The starting design is an antibody Fv directed at human serine protease inhibitor Kazal-type 9.

Target sequence: IECAKQTKQMVDCSHYKKLPPGQQRFCHHMYDPICGSDGKTYKNDCFFCSKVKKTDGTLKFVHFGKC

Starting design: VH: EVQLVESGGGLVQPGGSLRLSCAASGFTFSDFLMNWVRQAPGKGLEWVGEIATKSYSSTTHYAESVKGRFTISRDDSKNSLYLQMNSLKTEDTAVYYCAREGFAPVDSDPPEENESPWGQGTTVTVSS VL: DIVMTQTPLSLSVTPGQPASISCKSSQSLEDGFEFSFLNWVLQKPGQSPQRLIYEASKRDSGVPDRFSGSGSGTDFTLKISRVEAEDVGVYYCMQNEGYTTFGQGTKLEIK

Predicted starting complex, target first:
């Protein structure tokens, strides 16, 4: 019980659909940064998840906040 | 037609309070982040703060100059944005604008959501 | 806070001549998705602000094509190919990569 309580600190991209190459998703401008496994900061989950789908899942979540 | 109309400005003494309203029409208000921006007489634009959508728990952020004194809220059922201003100072004298935050077109191109309209502004004067 | 620095702060232009306004940010305005979070806003005399350019180079609907934006990273430029009398006002660069900040403004006048 106590272990499950502390583990929910990840971004869920599962509801983001992969788009054809060169197409763009629109995203809101909420500043809520995410650090990606490529060492780059993403403005929010929408930009991060859009890139995750674009890279076919090779981009991974590292932590919330700037890298 | 997308419209934003501010109201509630006026003359108030230092230390006083005032509540501004922004009435939105012509778009789905609940889908958009909203901003307050102000402009002191003869000066440039200064961001005051923002409020997110309900999907981001209507989270607010503020410029340091107003933090702790100003509160942004929204009522999606009334298509309205509010700015509660407390402990007003003479440097808060400005025209206050509400502005709709547009979307970043990262994978599709919905033309209506890309506009970033501003209201006409409402004037707040803080003076003895 | 991301500091936005505009040059020049004032510009006087003969009608029909070009104008150019520079904006520099204290930090990169691109995220990992390579979106440029730089906007240009015009406030005409006696009017509320209106956005002209978003994503560094994309014109809003109804903005004449004599307005063009360019740049990336920390260095951005707004150009007006042939200035007209209706273009007078104050031009601001605005970033929304972090919490929104504005440049100081560039007042454009006709001489």
């Amino acid at each position: 019980i106590e272990c499950a309580k502390q583990t929910k600190q990840m971004v869920d991209c599962s509801h983001y659909k992969k788009l054809p190459p060169g197409q763009q998703r629109f995203c809101h401008h909420m500043y809520d940064p995410i650090c990606g496994s490529d060492g780059k900061t993403y403005k929010n989950d929408c930009f991060f998840c859009s890139k995750v789908k674009k890279t076919d899942g090779t981009l991974k979540f590292v932590h919330f906040g700037k890298c | 037609e997308v419209q934003l109309v501010e109201s509630g400005g006026g003359l108030v003494q230092p230390g006083g309070s005032l509540r501004l309203s922004c009435a939105a029409s012509g778009f789905t208000f609940s889908d958009f982040l909203m901003n307050w921006v102000r402009q002191a007489p003869g000066k440039g634009l200064e961001w005051v703060g923002e409020i997110a959508t309900k999907s981001y728990s209507s989270t607010t952020h503020y410029a340091e100059s107003v933090k702790g004194r100003f509160t942004i809220s929204r009522d999606d059922s009334k298509n309205s944005l509010y700015l509660q201003m407390n402990s007003l100072k003479t440097e808060d004298t400005a025209v206050y604008y509400c502005a709709r935050e547009g979307f970043a077109p990262v994978d599709s191109d919905p033309p209506e959501e890309n506009e970033s309209p501003w209201g006409q502004g409402t004037t707040v004067t803080v003076s003895s | 806070d991301i500091v936005m620095t505009q040059t020049p702060l004032s510009l006087s232009v003969t009608p029909g001549q070009p104008a150019s306004i520079s904006c520099k940010s204290s930090q990169s305005l691109e995220d990992g998705f390579e979106f440029s979070f730089l906007n240009w806003v015009l406030q005409k005399p006696g009017q509320s602000p209106q956005r002209l350019i978003y994503e560094a180079s994309k014109r809003d609907s109804g903005v004449p094509d004599r307005f063009s934006g360019s740049g990336s990273g920390t260095d951005f430029t707004l150009k007006i190919s042939r200035v007209e009398a209706e273009d007078v006002g104050v031009y601001y660069c605005m970033q929304n990569e972090g919490y929104t900040t504005f440049g100081q403004g560039t007042k454009l006048e006709i001489k």

All structures and binding outcomes here are computed, and none is measured. Numbering is sequential along each chain. Binder residues are marked heavy or light, and unmarked residues belong to the target.

In CDR-H3, heavy Ala104 and heavy Val106 make backbone hydrogen bonds to a target strand at Cys27 and Arg25. In CDR-L1, light Phe33, light Phe35 and light Phe37 gather around Phe47 on the target's helix. Heavy Tyr56 and light Tyr99 meet the target loop running from His28 to Tyr31. Each round makes one substitution in the parent sequence, the best design so far.

## Round 1: heavy V106E

Heavy V106E ranks worse and is dropped. Valine lies against target Arg25, Cys27 and Phe47. Glutamate keeps the backbone bond to Arg25 but trades Cys27 and Phe47 for Ser50, while heavy Asp107 loses its salt bridge to Arg25. A charged group probably suits this nonpolar patch poorly.

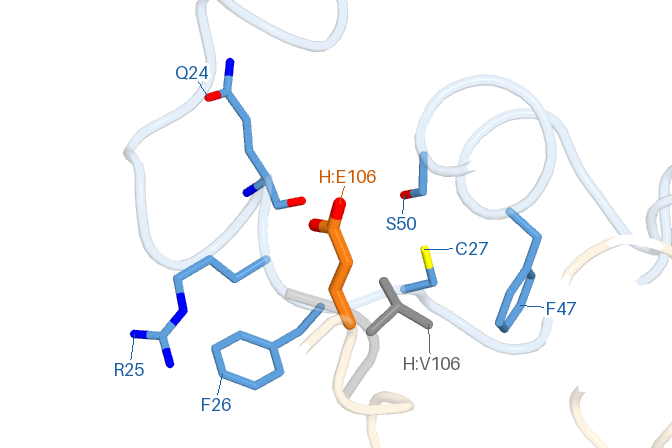
Heavy V106E, with the old side chain gray, the new one orange, and target residues including Arg25, Cys27, Phe47 and Ser50 blue. In every panel, a dashed line is a polar contact in that particular model; some don't hold up in repeat predictions, and the text doesn't count them.

## Round 2: light E97L

With light E97L, predicted binding is essentially unchanged, and the parent sequence stands. Both glutamate and leucine at this CDR-L3 position only graze target Tyr31 and Lys43, which may be why removing the charge matters little.

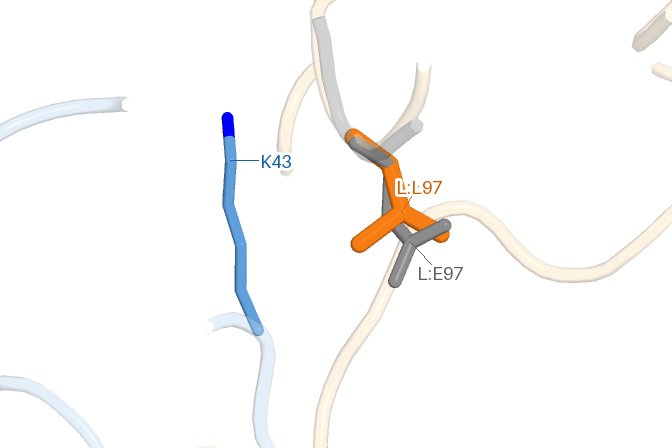
Light E97L beside target Lys43.

## Round 3: heavy D107E

Heavy D107E gives a predicted gain and is carried forward. In CDR-H3, aspartate contacts target Leu19, Gln24 and Arg25, with backbone bonds to the last two and a salt bridge to Arg25. The longer glutamate only rests against Arg25, while heavy Ser108 and heavy Asp109 add contacts with Gln24. The loop may settle more comfortably, but the contacts do not clearly explain the gain.

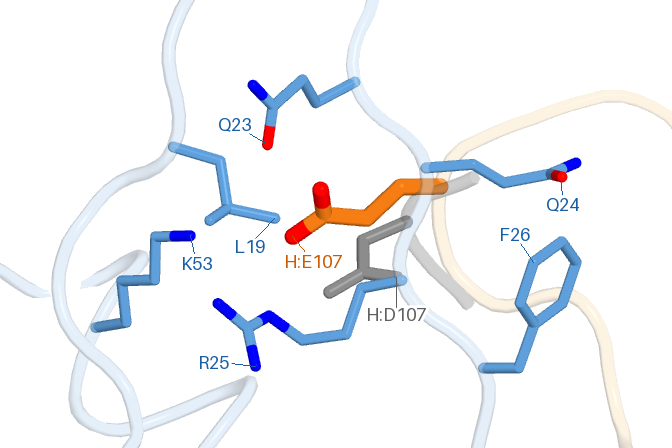
Heavy D107E with target Leu19, Gln24 and Arg25.

## Round 4: heavy V106I

Heavy V106I ranks better and joins the parent sequence. Isoleucine keeps valine's backbone bond and the same target partners, Arg25, Cys27 and Phe47. Its extra carbon plausibly fills the nonpolar patch more fully, while preserving the beta branching that suits an extended backbone.

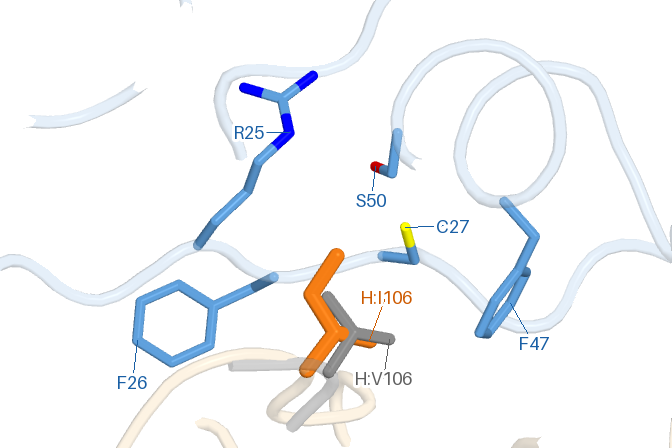
Heavy V106I with target Arg25, Cys27 and Phe47.

## Round 5: light F33L

The predicted effect of light F33L is negative, so phenylalanine stays. Its ring spans target Tyr42 and the helix residues Phe47, Ser50, Lys51 and Lys54, whereas leucine reaches only Phe47 and Lys51. This surface appears to need the breadth of a ring as well as hydrophobicity.

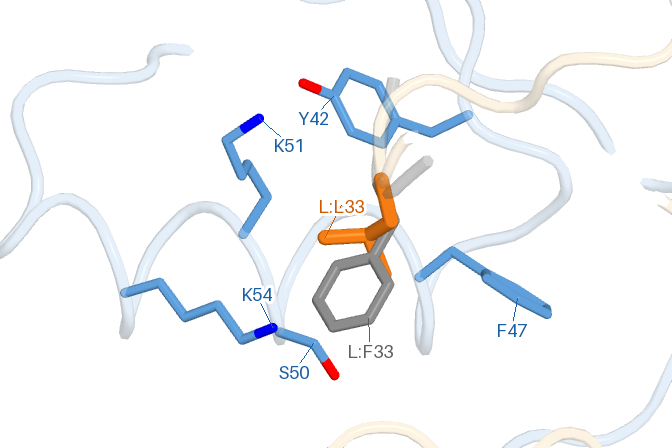
Light F33L with target Tyr42, Phe47, Ser50, Lys51 and Lys54.

## Round 6: heavy Y56F

Heavy Y56F ranks about level with the parent sequence and is not kept. Removing the hydroxyl from this CDR-H2 residue costs a hydrogen bond to target His28, but the ring still sits against His28 and Met30. The hydroxyl therefore seems dispensable.

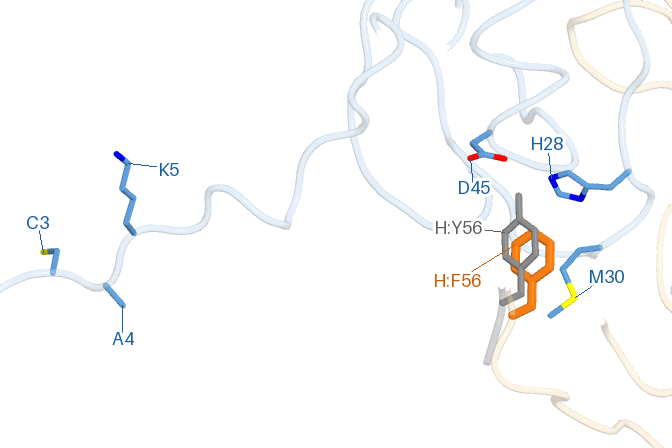
Heavy Y56F with target His28, Met30 and Asp45.

## Round 7: heavy I106D

Heavy I106D brings a large predicted loss and is discarded. Isoleucine covers target Arg25, Cys27 and Phe47, but the aspartate variant cannot be placed reliably, so its contacts are unknown. Together with round 1, this suggests that the site favors a hydrocarbon side chain and tolerates negative charge poorly.

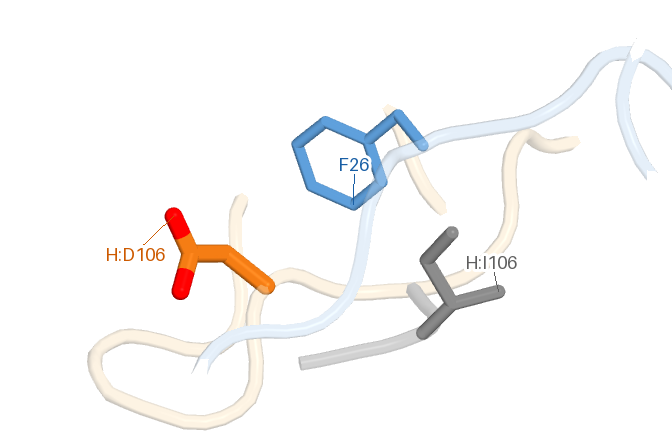
Heavy I106D with target Phe26, the old binder overlaid on the new pose.

## Round 8: heavy A104V

Heavy A104V has a neutral predicted effect, and alanine remains. Both residues make the backbone bond to target Cys27 and touch His29 and Phe47. There seems to be room for valine, but no net reward for its bulk.

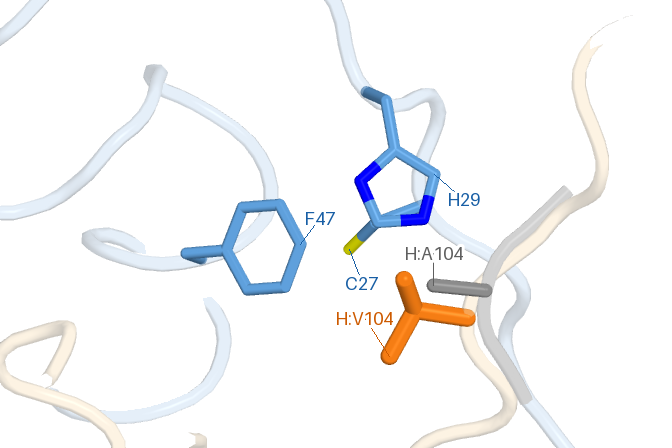
Heavy A104V with target Cys27, His29 and Phe47.

## Round 9: light E97L

Light E97L, now alongside heavy Ile106 and heavy Glu107, ranks slightly better and is adopted. Either side chain still only brushes target Tyr31 and Lys43. Elsewhere, salt bridges form from heavy Glu107 to Lys54 and from light Glu34 to Lys40, while light Phe33 loses contact with Lys54. Local contacts do not explain this small gain, and the level result in round 2 argues for caution.

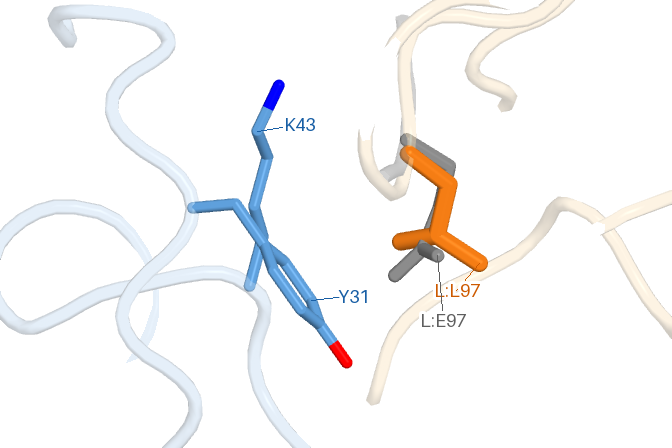
Light E97L with target Tyr31 and Lys43.

## Round 10: light Y99I

Predicted binding is reduced by light Y99I, which is left out. Both side chains meet target Tyr31 from CDR-L3, but a flat aromatic ring may fit against it better than branched isoleucine does. The salt bridges to Lys54 and Lys40 also disappear, which could contribute.

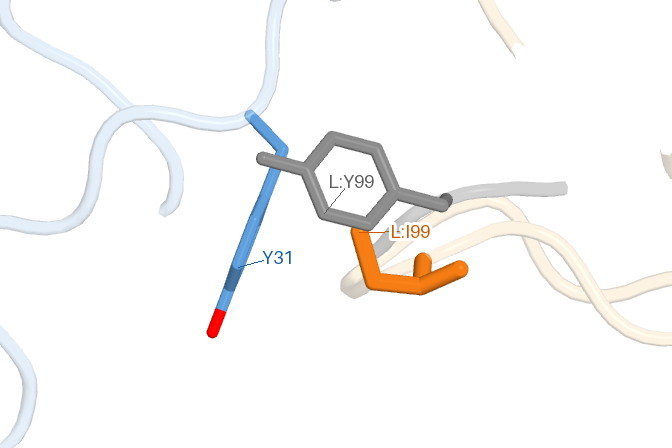
Light Y99I beside target Tyr31.

## Round 11: heavy S55D

Heavy S55D ranks worse, and serine is retained. Serine in CDR-H2 makes only marginal contact with target Lys5. With aspartate, the binder takes a different pose, in which the new carboxylate forms salt bridges with Lys51 and Lys54. These apparently fail to compensate for leaving the earlier arrangement.

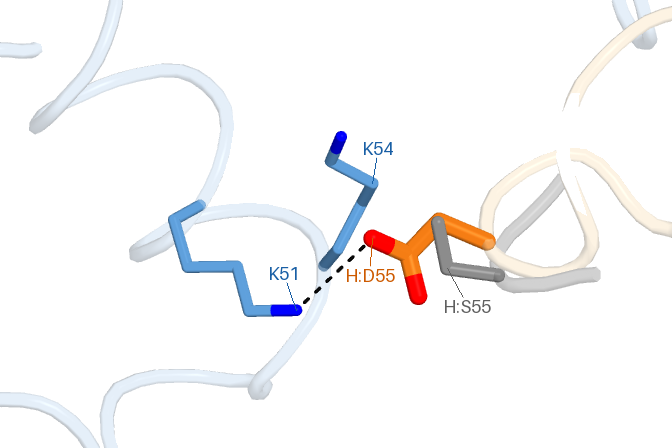
Heavy S55D with target Lys51 and Lys54, the old binder overlaid on the new pose.

## Round 12: heavy S108G

Heavy S108G leaves predicted binding about the same and is not adopted. Glycine gives up most of serine's contact with target Gln24. Next to it in CDR-H3, heavy Glu107 gains a backbone bond to Arg25 and loses its salt bridge to Lys54, so the changes may offset one another.

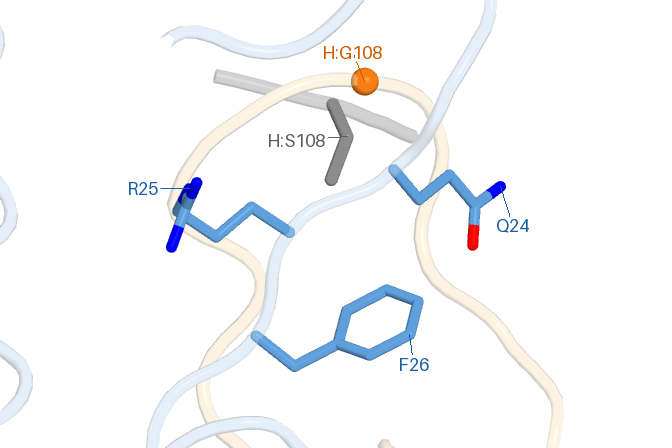
Heavy S108G with target Gln24, Arg25 and Phe26.

## Round 13: heavy F103L

Heavy F103L yields no clear predicted gain or loss, so the parent sequence holds. Phenylalanine in CDR-H3 touches target Ile1, Phe26, Cys27 and His28. Leucine keeps Phe26 and His28, and heavy Ala104 adds packing against Cys27. Unlike at light position 33, leucine seems sufficient here.

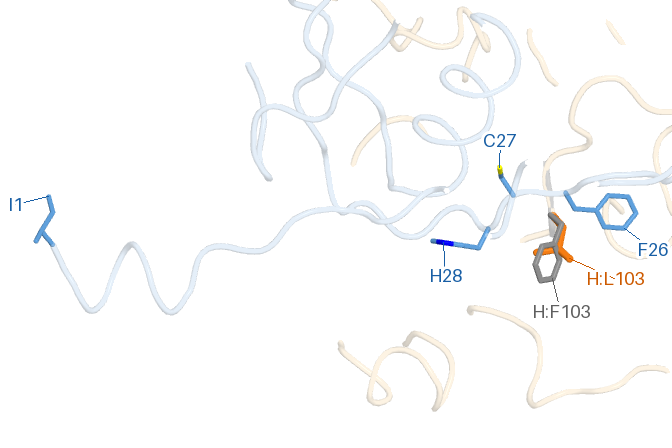
Heavy F103L with target Ile1, Phe26, Cys27 and His28.

## Round 14: heavy E113L

With heavy E113L the ranking hardly moves, and glutamate stays. This CDR-H3 side chain switches from target Ile1 to Phe26. Heavy Glu107 gains a salt bridge to Arg25, while heavy Leu33, heavy Ala52 and heavy Thr59 lose contact with Met30, perhaps cancelling any benefit.

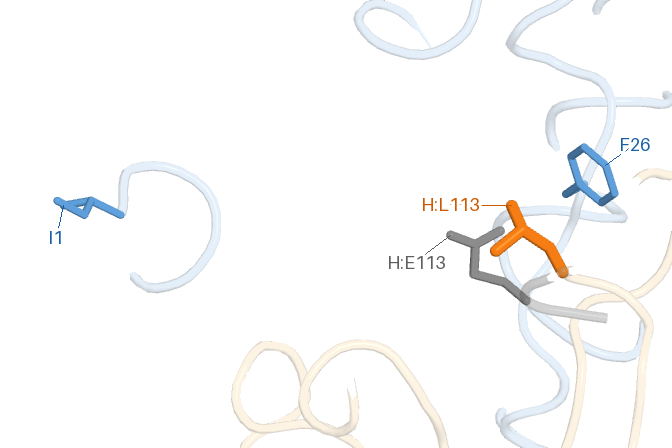
Heavy E113L with target Ile1 and Phe26.

## The resulting design

The best design overall carries heavy V106I, heavy D107E and light E97L. It ranks far better than the start, and its interface is predicted with moderate confidence.

Final sequence: VH: EVQLVESGGGLVQPGGSLRLSCAASGFTFSDFLMNWVRQAPGKGLEWVGEIATKSYSSTTHYAESVKGRFTISRDDSKNSLYLQMNSLKTEDTAVYYCAREGFAPIESDPPEENESPWGQGTTVTVSS VL: DIVMTQTPLSLSVTPGQPASISCKSSQSLEDGFEFSFLNWVLQKPGQSPQRLIYEASKRDSGVPDRFSGSGSGTDFTLKISRVEAEDVGVYYCMQNLGYTTFGQGTKLEIK

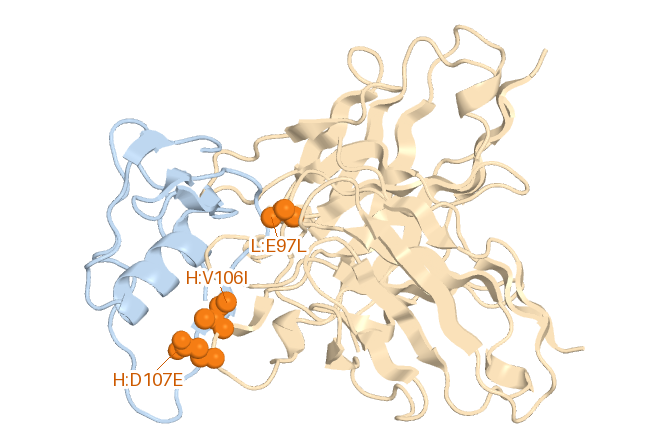
The final complex, with the target pale blue, the binder pale orange, and side chains that differ from the start as orange spheres.

## What the target wants

The predictions favor a binder that pairs its CDR-H3 backbone with target Arg25 and Cys27 and surrounds Phe47 with nonpolar side chains. Heavy position 106 prefers a branched hydrophobic residue, with isoleucine ahead of valine. Aromatic rings are favored at light 33, against the target helix, and at light 99, against Tyr31. Glutamate outranks aspartate at heavy 107 for unclear reasons, and leucine at light 97 offers at most a slight advantage. Heavy positions 56, 103, 104, 108 and 113 each tolerate the one substitution tried.

The predictions argue against acidic residues at heavy 106, aspartate at heavy 55, and smaller aliphatic replacements for the rings at light 33 and light 99. New salt bridges alone are a poor guide, since they also appear in designs that rank worse.